Side chains at the interface of a Cullin minibinder

A tryptophan in a loop marks one edge of a largely helical site on the target, Cullin from Mycobacteriaceae, a subunit of E3 ubiquitin ligase. The rest of the site mixes small and branched nonpolar side chains with polar and charged ones.

Target sequence: MCGRWSIATTAFVGMAQLRQVLDLADDGAESPQETRLRLLLTSAGMRPSHTQIEVFDHGHRVGRIDMGWPEWKVGVQYDGIQHWTDPTQRTRDIEQNAEYEGLGWRMVHVGADLLRYRQGTVVARTRDALHAAGAPYY

Starting minibinder, 94 residues: SEKQSLDVLTTVFEGLAETNERLKYEKDKKKKLRVFSAIHSISTNTFKPLVKLVDFEDKKAVKKILKALKKAKNPKTLKKALKMIIKQLKIAAQ

Predicted complex (target, then binder):
């Protein structure tokens, strides 16, 4: 076996090249479902002021909110299939959300069913959160 | 181990496939072409050595993958190749 092109070498080089592709693609880009959610809110007159919002607590990173209004501490998060089917991931997401709320954020969580079948609920919950936060024009 | 390396390779191709899917929302045509070309080249250059290194059970599927990589011209046609690669890597890692 040629040591230069072992399966392990191929995997190592492949991972390095994946990182290069991610850098080239500006890997901070939102997912397709996040795009659909942002466009839905935009069409309803509630264009998020920011996306990919980094949240810190006393210098420690709490997490990244998909989109929202940091000026009003209203966030909107798309919860993927792993959130609903992986108990470990669900526990982590619940803990993270409690941290956001402890920092004063009002969070709206949107799963696949809401985004696909109940868009009116998504819009209403987001508008209610903005209103509750004192946002003057939504 | 071989299984560990195959699992890493599966992760690599899953990452390439996810990035390839995001290209359908990319509005900058020059960036889209640049990123697509990188994914295509890396997919080809990463998979080709595996043909000799990994004993894939389904030799017909391997030939289909190589043909699909050669003919891929855009994210839609590359997606087909990436899905087949991921399937064969998962089978090989069992």
């Amino acid at each position: 076996m040629c040591g230069r092109w072992s399966i392990a070498t191929t995997a190592f080089v492949g991972m390095a090249q994946l990182r290069q592709v991610l850098d080239l693609a500006d890997d901070g880009a939102e997912s397709p479902q996040e795009t659909r959610l942002r466009l839905l809110l935009t069409s309803a007159g509630m264009r998020p002021s920011h996306t990919q919002i980094e949240v810190f607590d006393h210098g420690h990173r709490v997490g990244r909110i998909d989109m929202g209004w940091p000026e009003w501490k209203v966030g909107v998060q798309y919860d993927g299939i792993q959130h609903w089917t992986d108990p470990t991931q669900r526990t982590r997401d619940i803990e993270q959300n409690a941290e956001y709320e402890g920092l004063g954020w009002r969070m709206v969580h949107v799963g696949a069913d809401l985004l696909r079948y109940r868009q009116g609920t998504v819009v209403a919950r987001t508008r209610d959160a903005l209103h509750a936060a004192g946002a003057p024009y939504y | 181990s071989e299984k560990q390396s195959l699992d890493v390779l599966t992760t690599v191709f899953e990452g390439l496939a996810e990035t390839n899917e995001r290209l359908k929302y990319e509005k900058d045509k020059k960036k889209k072409l640049r990123v697509f070309s990188a994914i295509h080249s890396i997919s080809t250059n990463t998979f080709k050595p595996l043909v000799k290194l990994v004993d894939f059970e389904d030799k017909k599927a391997v030939k289909k993958i190589l043909k699909a990589l050669k003919k891929a011209k855009n994210p839609k046609t590359l997606k087909k190749a990436l899905k087949m690669i991921i399937k064969q890597l998962k089978i090989a890692a069992q």

All structures and binding effects described here are computed, not measured. The binder meets the target through its helices 1 and 2. Each step makes one or two substitutions in the baseline, the best design so far, and is judged against it. The baseline changes only when a variant comes out ahead.

Step 1. What does L50W, in binder helix 2, do to binding?

Prediction: Binding is stronger, and L50W enters the baseline. The leucine lies against target T10, whereas the tryptophan meets target I7. Helix 1 also adjusts: binder Q4 gains a hydrogen bond to the backbone of target S43, binder D7 and V8 reach target R47 and M15 respectively, and binder E2 slips off target I7. The larger ring may help partly by changing how the whole binder sits.

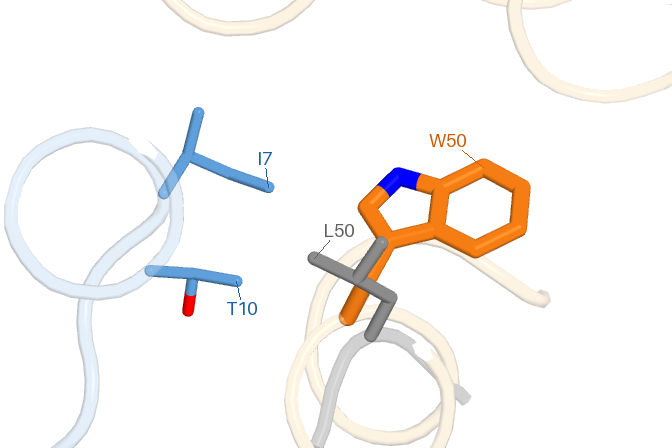
L50W near target I7 and T10, with the old binder laid onto the new pose, the old side chain gray, the new one orange and target residues blue. Throughout, dashed lines are the polar contacts of just the one model drawn; the text goes by what most predictions agree on, which may be fewer bonds.

Step 2. How does I39K, also in helix 2, fare?

Prediction: It is very harmful. The isoleucine rests on target V21, and the lysine variant has no reliable modelled placement. A likely cause is the cost of burying a charge against a nonpolar surface.

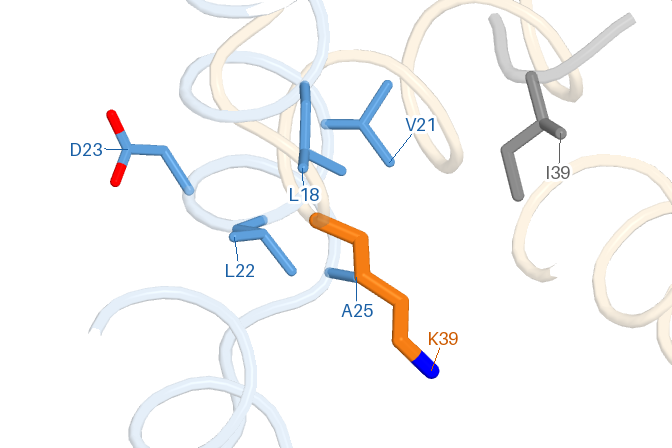
I39K laid onto the earlier pose, with target L18, V21, L22, D23 and A25.

Step 3. What follows from L9I in helix 1?

Prediction: Binding is about the same, so L9 stays. The leucine touches target I7, T10 and A11. Its isomer keeps T10 and A11, while binder E2 regains target I7, suggesting some freedom of side-chain shape here.

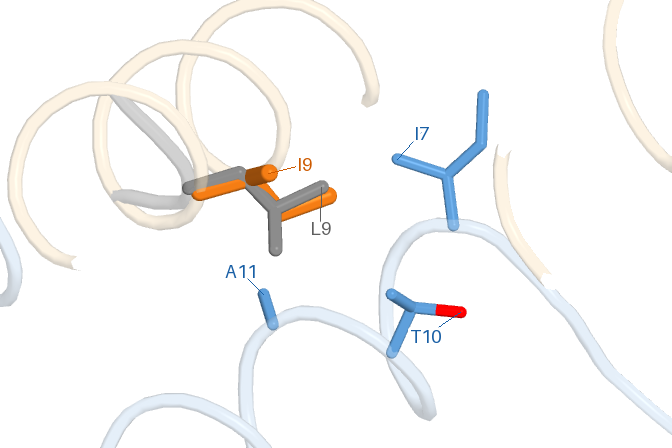
L9I beside target I7, T10 and A11.

Step 4. How does L9F+T10R, in helix 1, compare with the baseline?

Prediction: The pair is harmless but brings no gain. Phenylalanine keeps target T10 and A11 and gives up I7. Binder T10 only grazes target R47, while the new arginine lies against it, bringing like charges together. Binder L53 also loses target S6. Added contact may offset repulsion, but the separate effects are unknown.

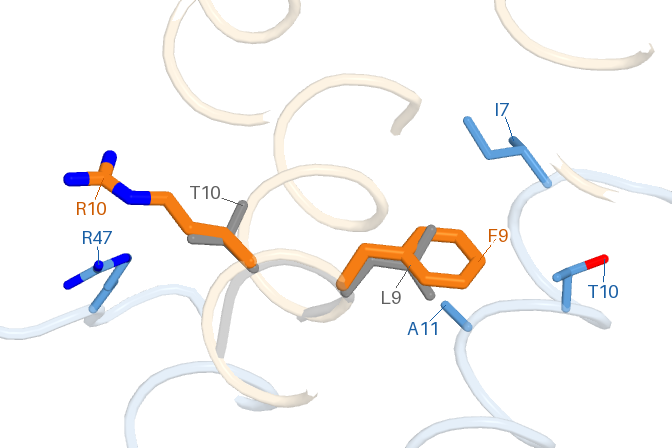
L9F+T10R with target I7, T10, A11 and R47.

Step 5. What is the effect of K31Y in helix 2?

Prediction: The variant falls far behind. The lysine lies against target A25, and with tyrosine no dependable complex emerges. Target D26 and D27 come next along the chain, so a flexible, positive side chain plausibly suits this acidic helix end better than a neutral ring.

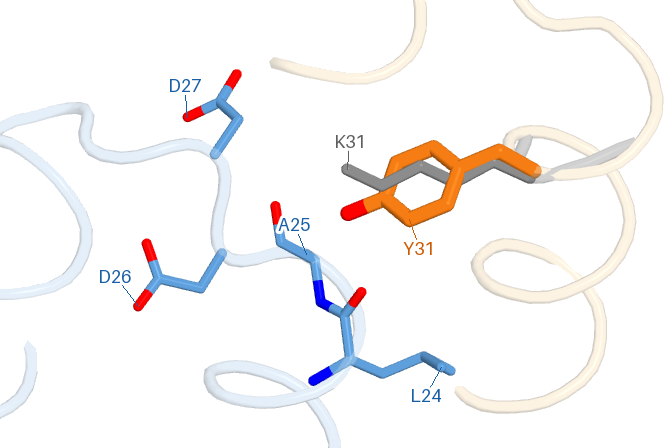
K31Y laid onto the earlier pose, with target L24, A25, D26 and D27.

Step 6. What happens with E18F+T19D in helix 1?

Prediction: Binding is much weaker. In the baseline, binder E18 forms a hydrogen bond with target T35 and a salt bridge with target R38, while binder T19 touches target V21. The variant cannot be placed with confidence. Removing a charge from a polar partner and adding one beside a nonpolar partner could each be costly, and neither can be singled out.

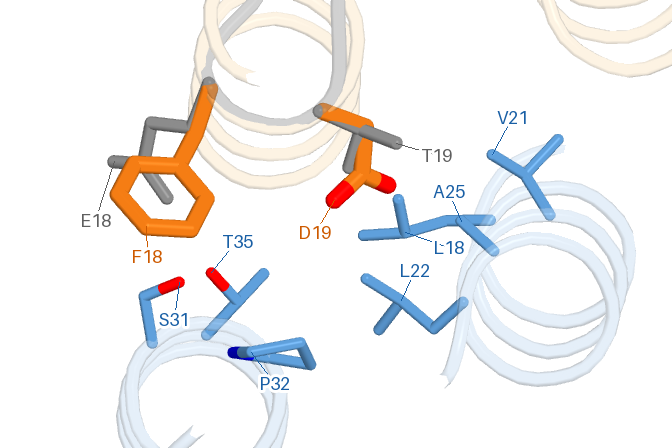
E18F+T19D laid onto the earlier pose, with target L18, V21, L22, A25, S31, P32 and T35.

Step 7. What does E18W do on its own?

Prediction: It is harmful. Tryptophan trades the glutamate's bonds with target T35 and R38 for contact with target S31 and P32. Binder R22 loses its hold on that same pair, including a hydrogen bond to S31, although binder V8 gains target S43. The new packing apparently fails to repay the lost polar interactions.

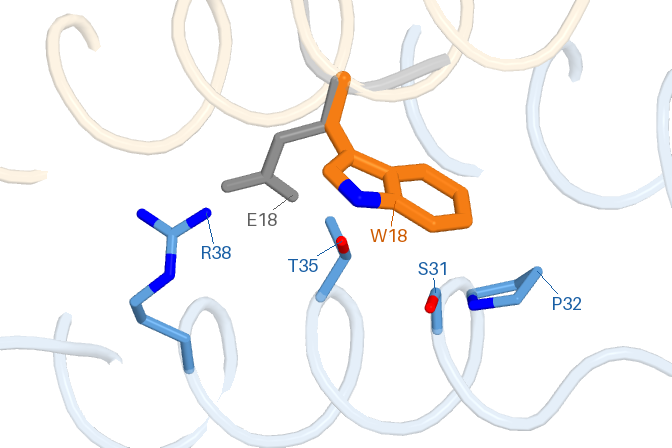
E18W with target S31, P32, T35 and R38.

Step 8. How does helix 2 take V35W?

Prediction: Binding weakens sharply. The valine fits against target L24 and A25, and the tryptophan variant finds no convincing bound arrangement. Both side chains are hydrophobic, so the likely problem is too much bulk between closely spaced helices.

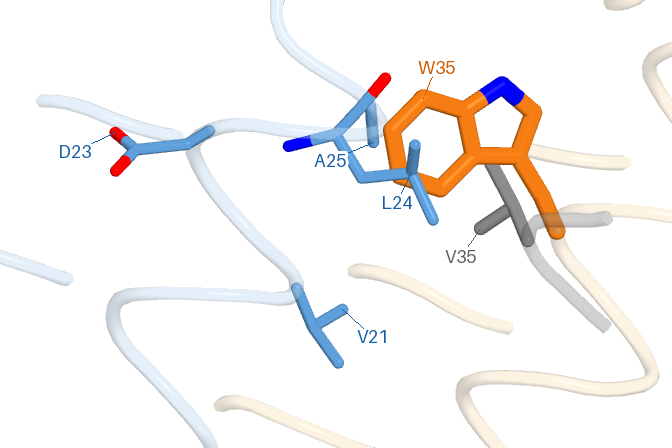
V35W laid onto the earlier pose, with target V21, D23, L24 and A25.

Step 9. Where does L16N, in helix 1, leave the design?

Prediction: It comes out far behind. The leucine covers target L18 and V21, and with asparagine the binder's position becomes uncertain. Although similar in size, an amide needs hydrogen-bond partners that this greasy patch probably cannot supply.

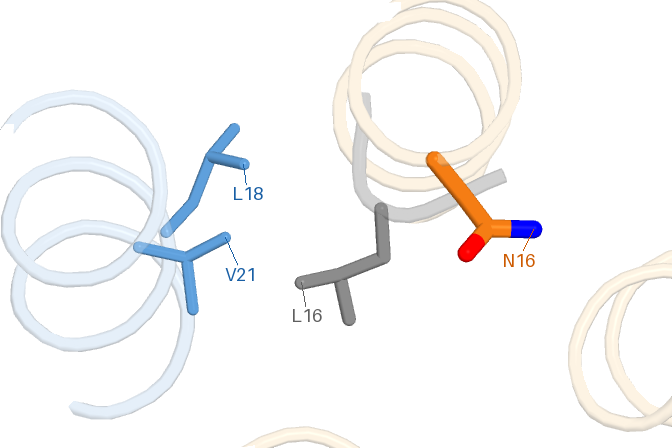
L16N laid onto the earlier pose, with target L18 and V21.

Step 10. What comes of A38L+P49N in helix 2?

Prediction: The pair is helpful, and both substitutions join the baseline. The alanine scarcely reaches target V21 and L24, whereas leucine settles on V21. The proline rests on target W5, while asparagine only brushes target W5 and T10. Binder R22 exchanges contact with target P32 for a salt bridge to target D27. Fuller nonpolar packing could explain the gain, as could removing a proline from a helix.

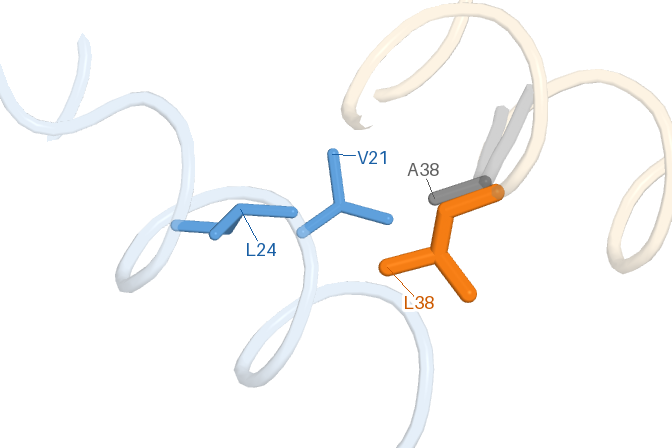
A38L beside target V21 and L24.

Step 11. How does I39L, in helix 2, compare?

Prediction: It is harmless, and I39 stays. Either side chain touches target V21. Binder E14 gains a salt bridge to target R38 and binder R22 regains target P32, while binder L9 and L16 lose target I7 and V21 respectively. Set beside I39K, this suggests that nonpolar character matters more than exact branching.

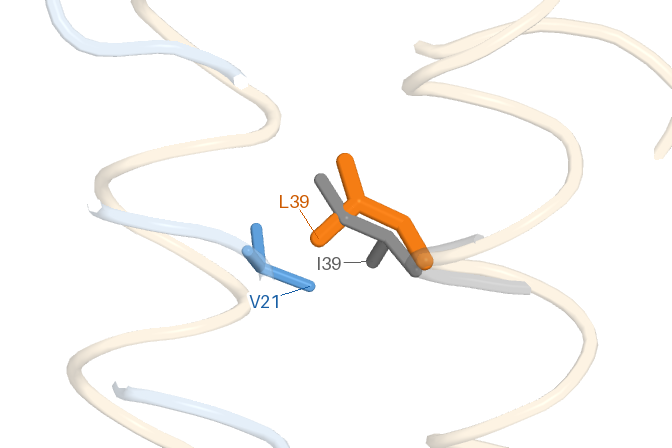
I39L beside target V21.

Step 12. What does K31E do in helix 2?

Prediction: Binding is far weaker. In this baseline the lysine touches target A25 and donates a hydrogen bond to the backbone of target D26. The glutamate variant yields no trustworthy complex. It lacks that donor and may be repelled by target D26 and D27. Together with K31Y, this points to a preference for positive charge.

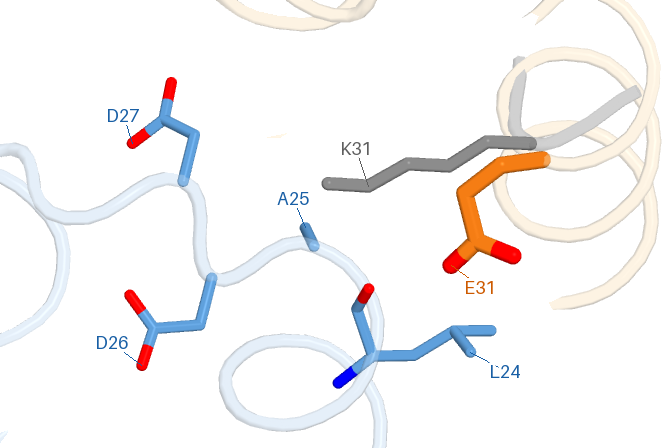
K31E laid onto the earlier pose, with target L24, A25, D26 and D27.

Step 13. What is the result of T10I in helix 1?

Prediction: The variant comes out ahead and becomes the baseline. Threonine and isoleucine both merely graze target R47, so direct contact does not explain the gain. Nearby, binder Q4 adds a hydrogen bond to the backbone of target T42, and binder E14 forms a salt bridge with target R38. Isoleucine may act indirectly by steadying the helix.

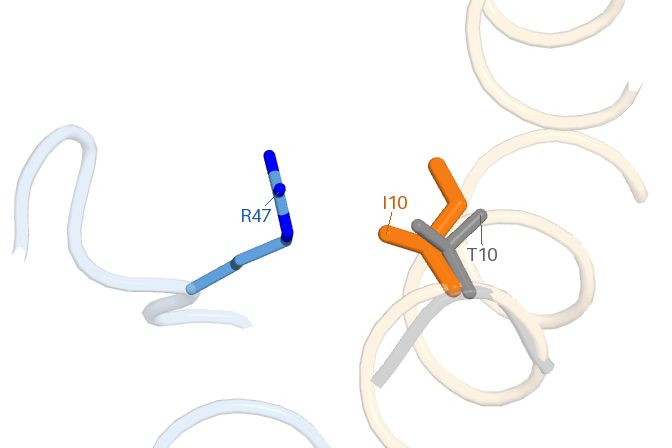
T10I beside target R47.

Step 14. Does I91K, in helix 4, change anything?

Prediction: Binding is essentially unchanged, and I91 is kept. Neither side chain has a lasting contact with the target, which probably explains the tolerance. Binder N49 loses contact with target W5 at no evident cost.

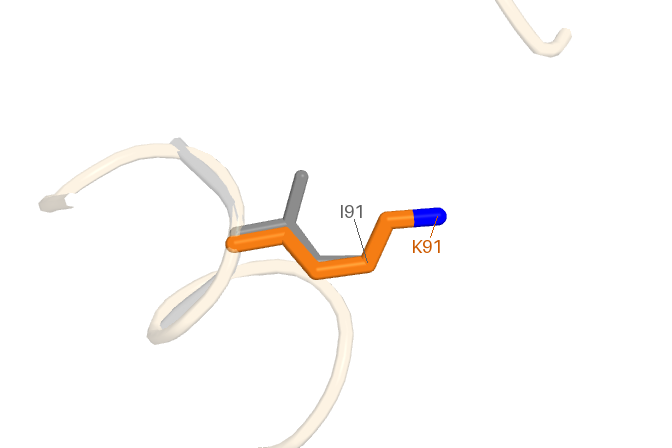
I91K, with no target residue close enough to draw.

Step 15. How does R34L+I42L, in helix 2, turn out?

Prediction: The pair is harmful. Binder R34 lies along target L24, a contact the shorter leucine does not sustain. Either residue at binder position 42 meets target Q17, and binder L38 loses target Q20. Losing the arginine's reach is a plausible cause, though I42L may contribute.

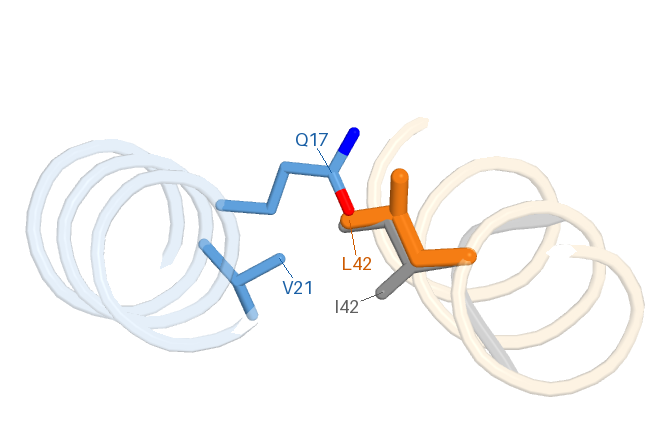
I42L beside target Q17 and V21.

Step 16. What about V12I+E18D in helix 1?

Prediction: The variant draws level and is not adopted. Isoleucine keeps the valine's contacts with target G14 and M15 and adds target A11. Aspartate retains the salt bridge to target R38 but loses the hydrogen bond to target T35. Binder L6 and L9 both leave target I7. Compared with E18W, this hints that the negative charge is what counts, although the paired substitutions could mask each other.

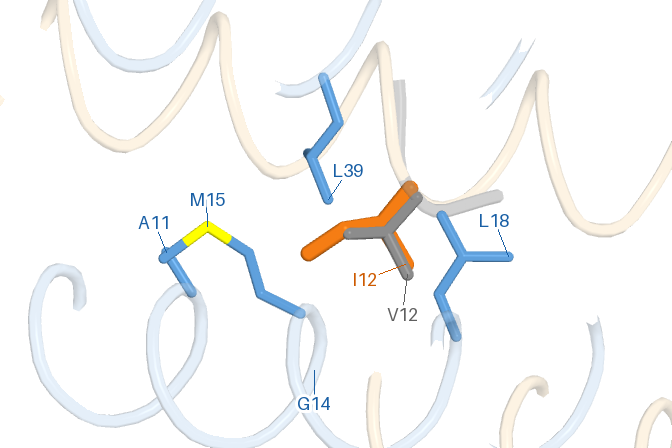
V12I with target A11, G14, M15, L18 and L39.

Step 17. How does binding respond to L6A+T19A in helix 1?

Prediction: It is weaker. Alanine at binder position 6 gives up the leucine's contact with target I7, and at position 19 it hardly reaches target V21, where the threonine sits. Binder L9 and L16 also lose those respective partners, and binder Q4 loses its hydrogen bond to target T42. Trimming both side chains seems to loosen the helix along its length, with each one's share unknown.

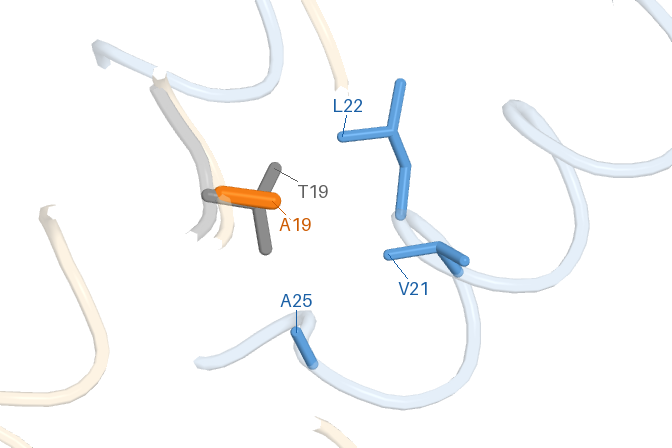
T19A with target V21, L22 and A25.

Step 18. What does V35L do in helix 2?

Prediction: It is harmless, and V35 remains. Leucine meets target L24 and A25 just as valine does, while binder N49 loses target W5. There appears to be room for an extra carbon, though not for the rings of V35W.

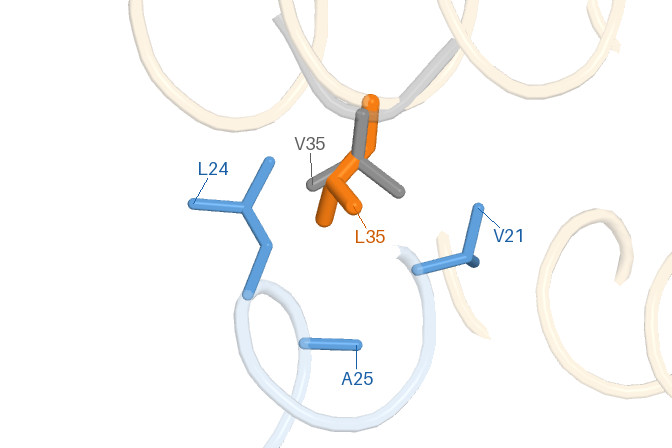
V35L with target V21, L24 and A25.

Step 19. What is the effect of E2K, at the start of helix 1?

Prediction: Binding stays about the same, so E2 is retained. The glutamate only skims target I7, and the lysine has no persistent partner. Charge seems to matter little at this fringe of the interface.

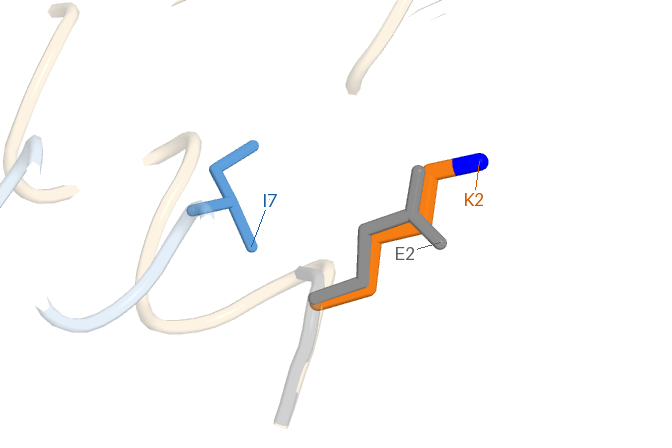
E2K near target I7.

The best design carries T10I+A38L+P49N+L50W. Its predicted binding is far stronger than that of the starting design, and its interface is modelled with confidence.

Final sequence: SEKQSLDVLITVFEGLAETNERLKYEKDKKKKLRVFSLIHSISTNTFKNWVKLVDFEDKKAVKKILKALKKAKNPKTLKKALKMIIKQLKIAAQ

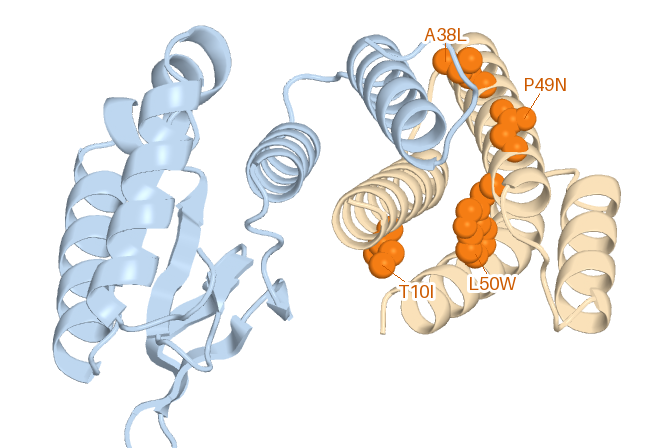
The final complex, with the target pale blue, the binder pale orange and side chains that differ from the start as orange spheres.

For this target, the predictions favor a nonpolar core of moderate-sized side chains, with binder L16, V35, L38 and I39 covering target L18, V21, L24 and A25. Leucine also serves at binder positions 35 and 39. Toward the target's W5 end, they favor tryptophan at binder position 50 against target I7. Isoleucine is preferred at binder position 10, and L38 and N49 are supported only as a pair.

Around that core, the predictions favor lysine at binder position 31 near target D26 and an acidic residue at binder position 18 facing target R38. In the binder, they argue against polar or charged replacements at 16 and 39, large rings at 18, 31 and 35, and charge reversal at 31. They also discourage trimming L6 and T19 together or making the paired change R34L+I42L.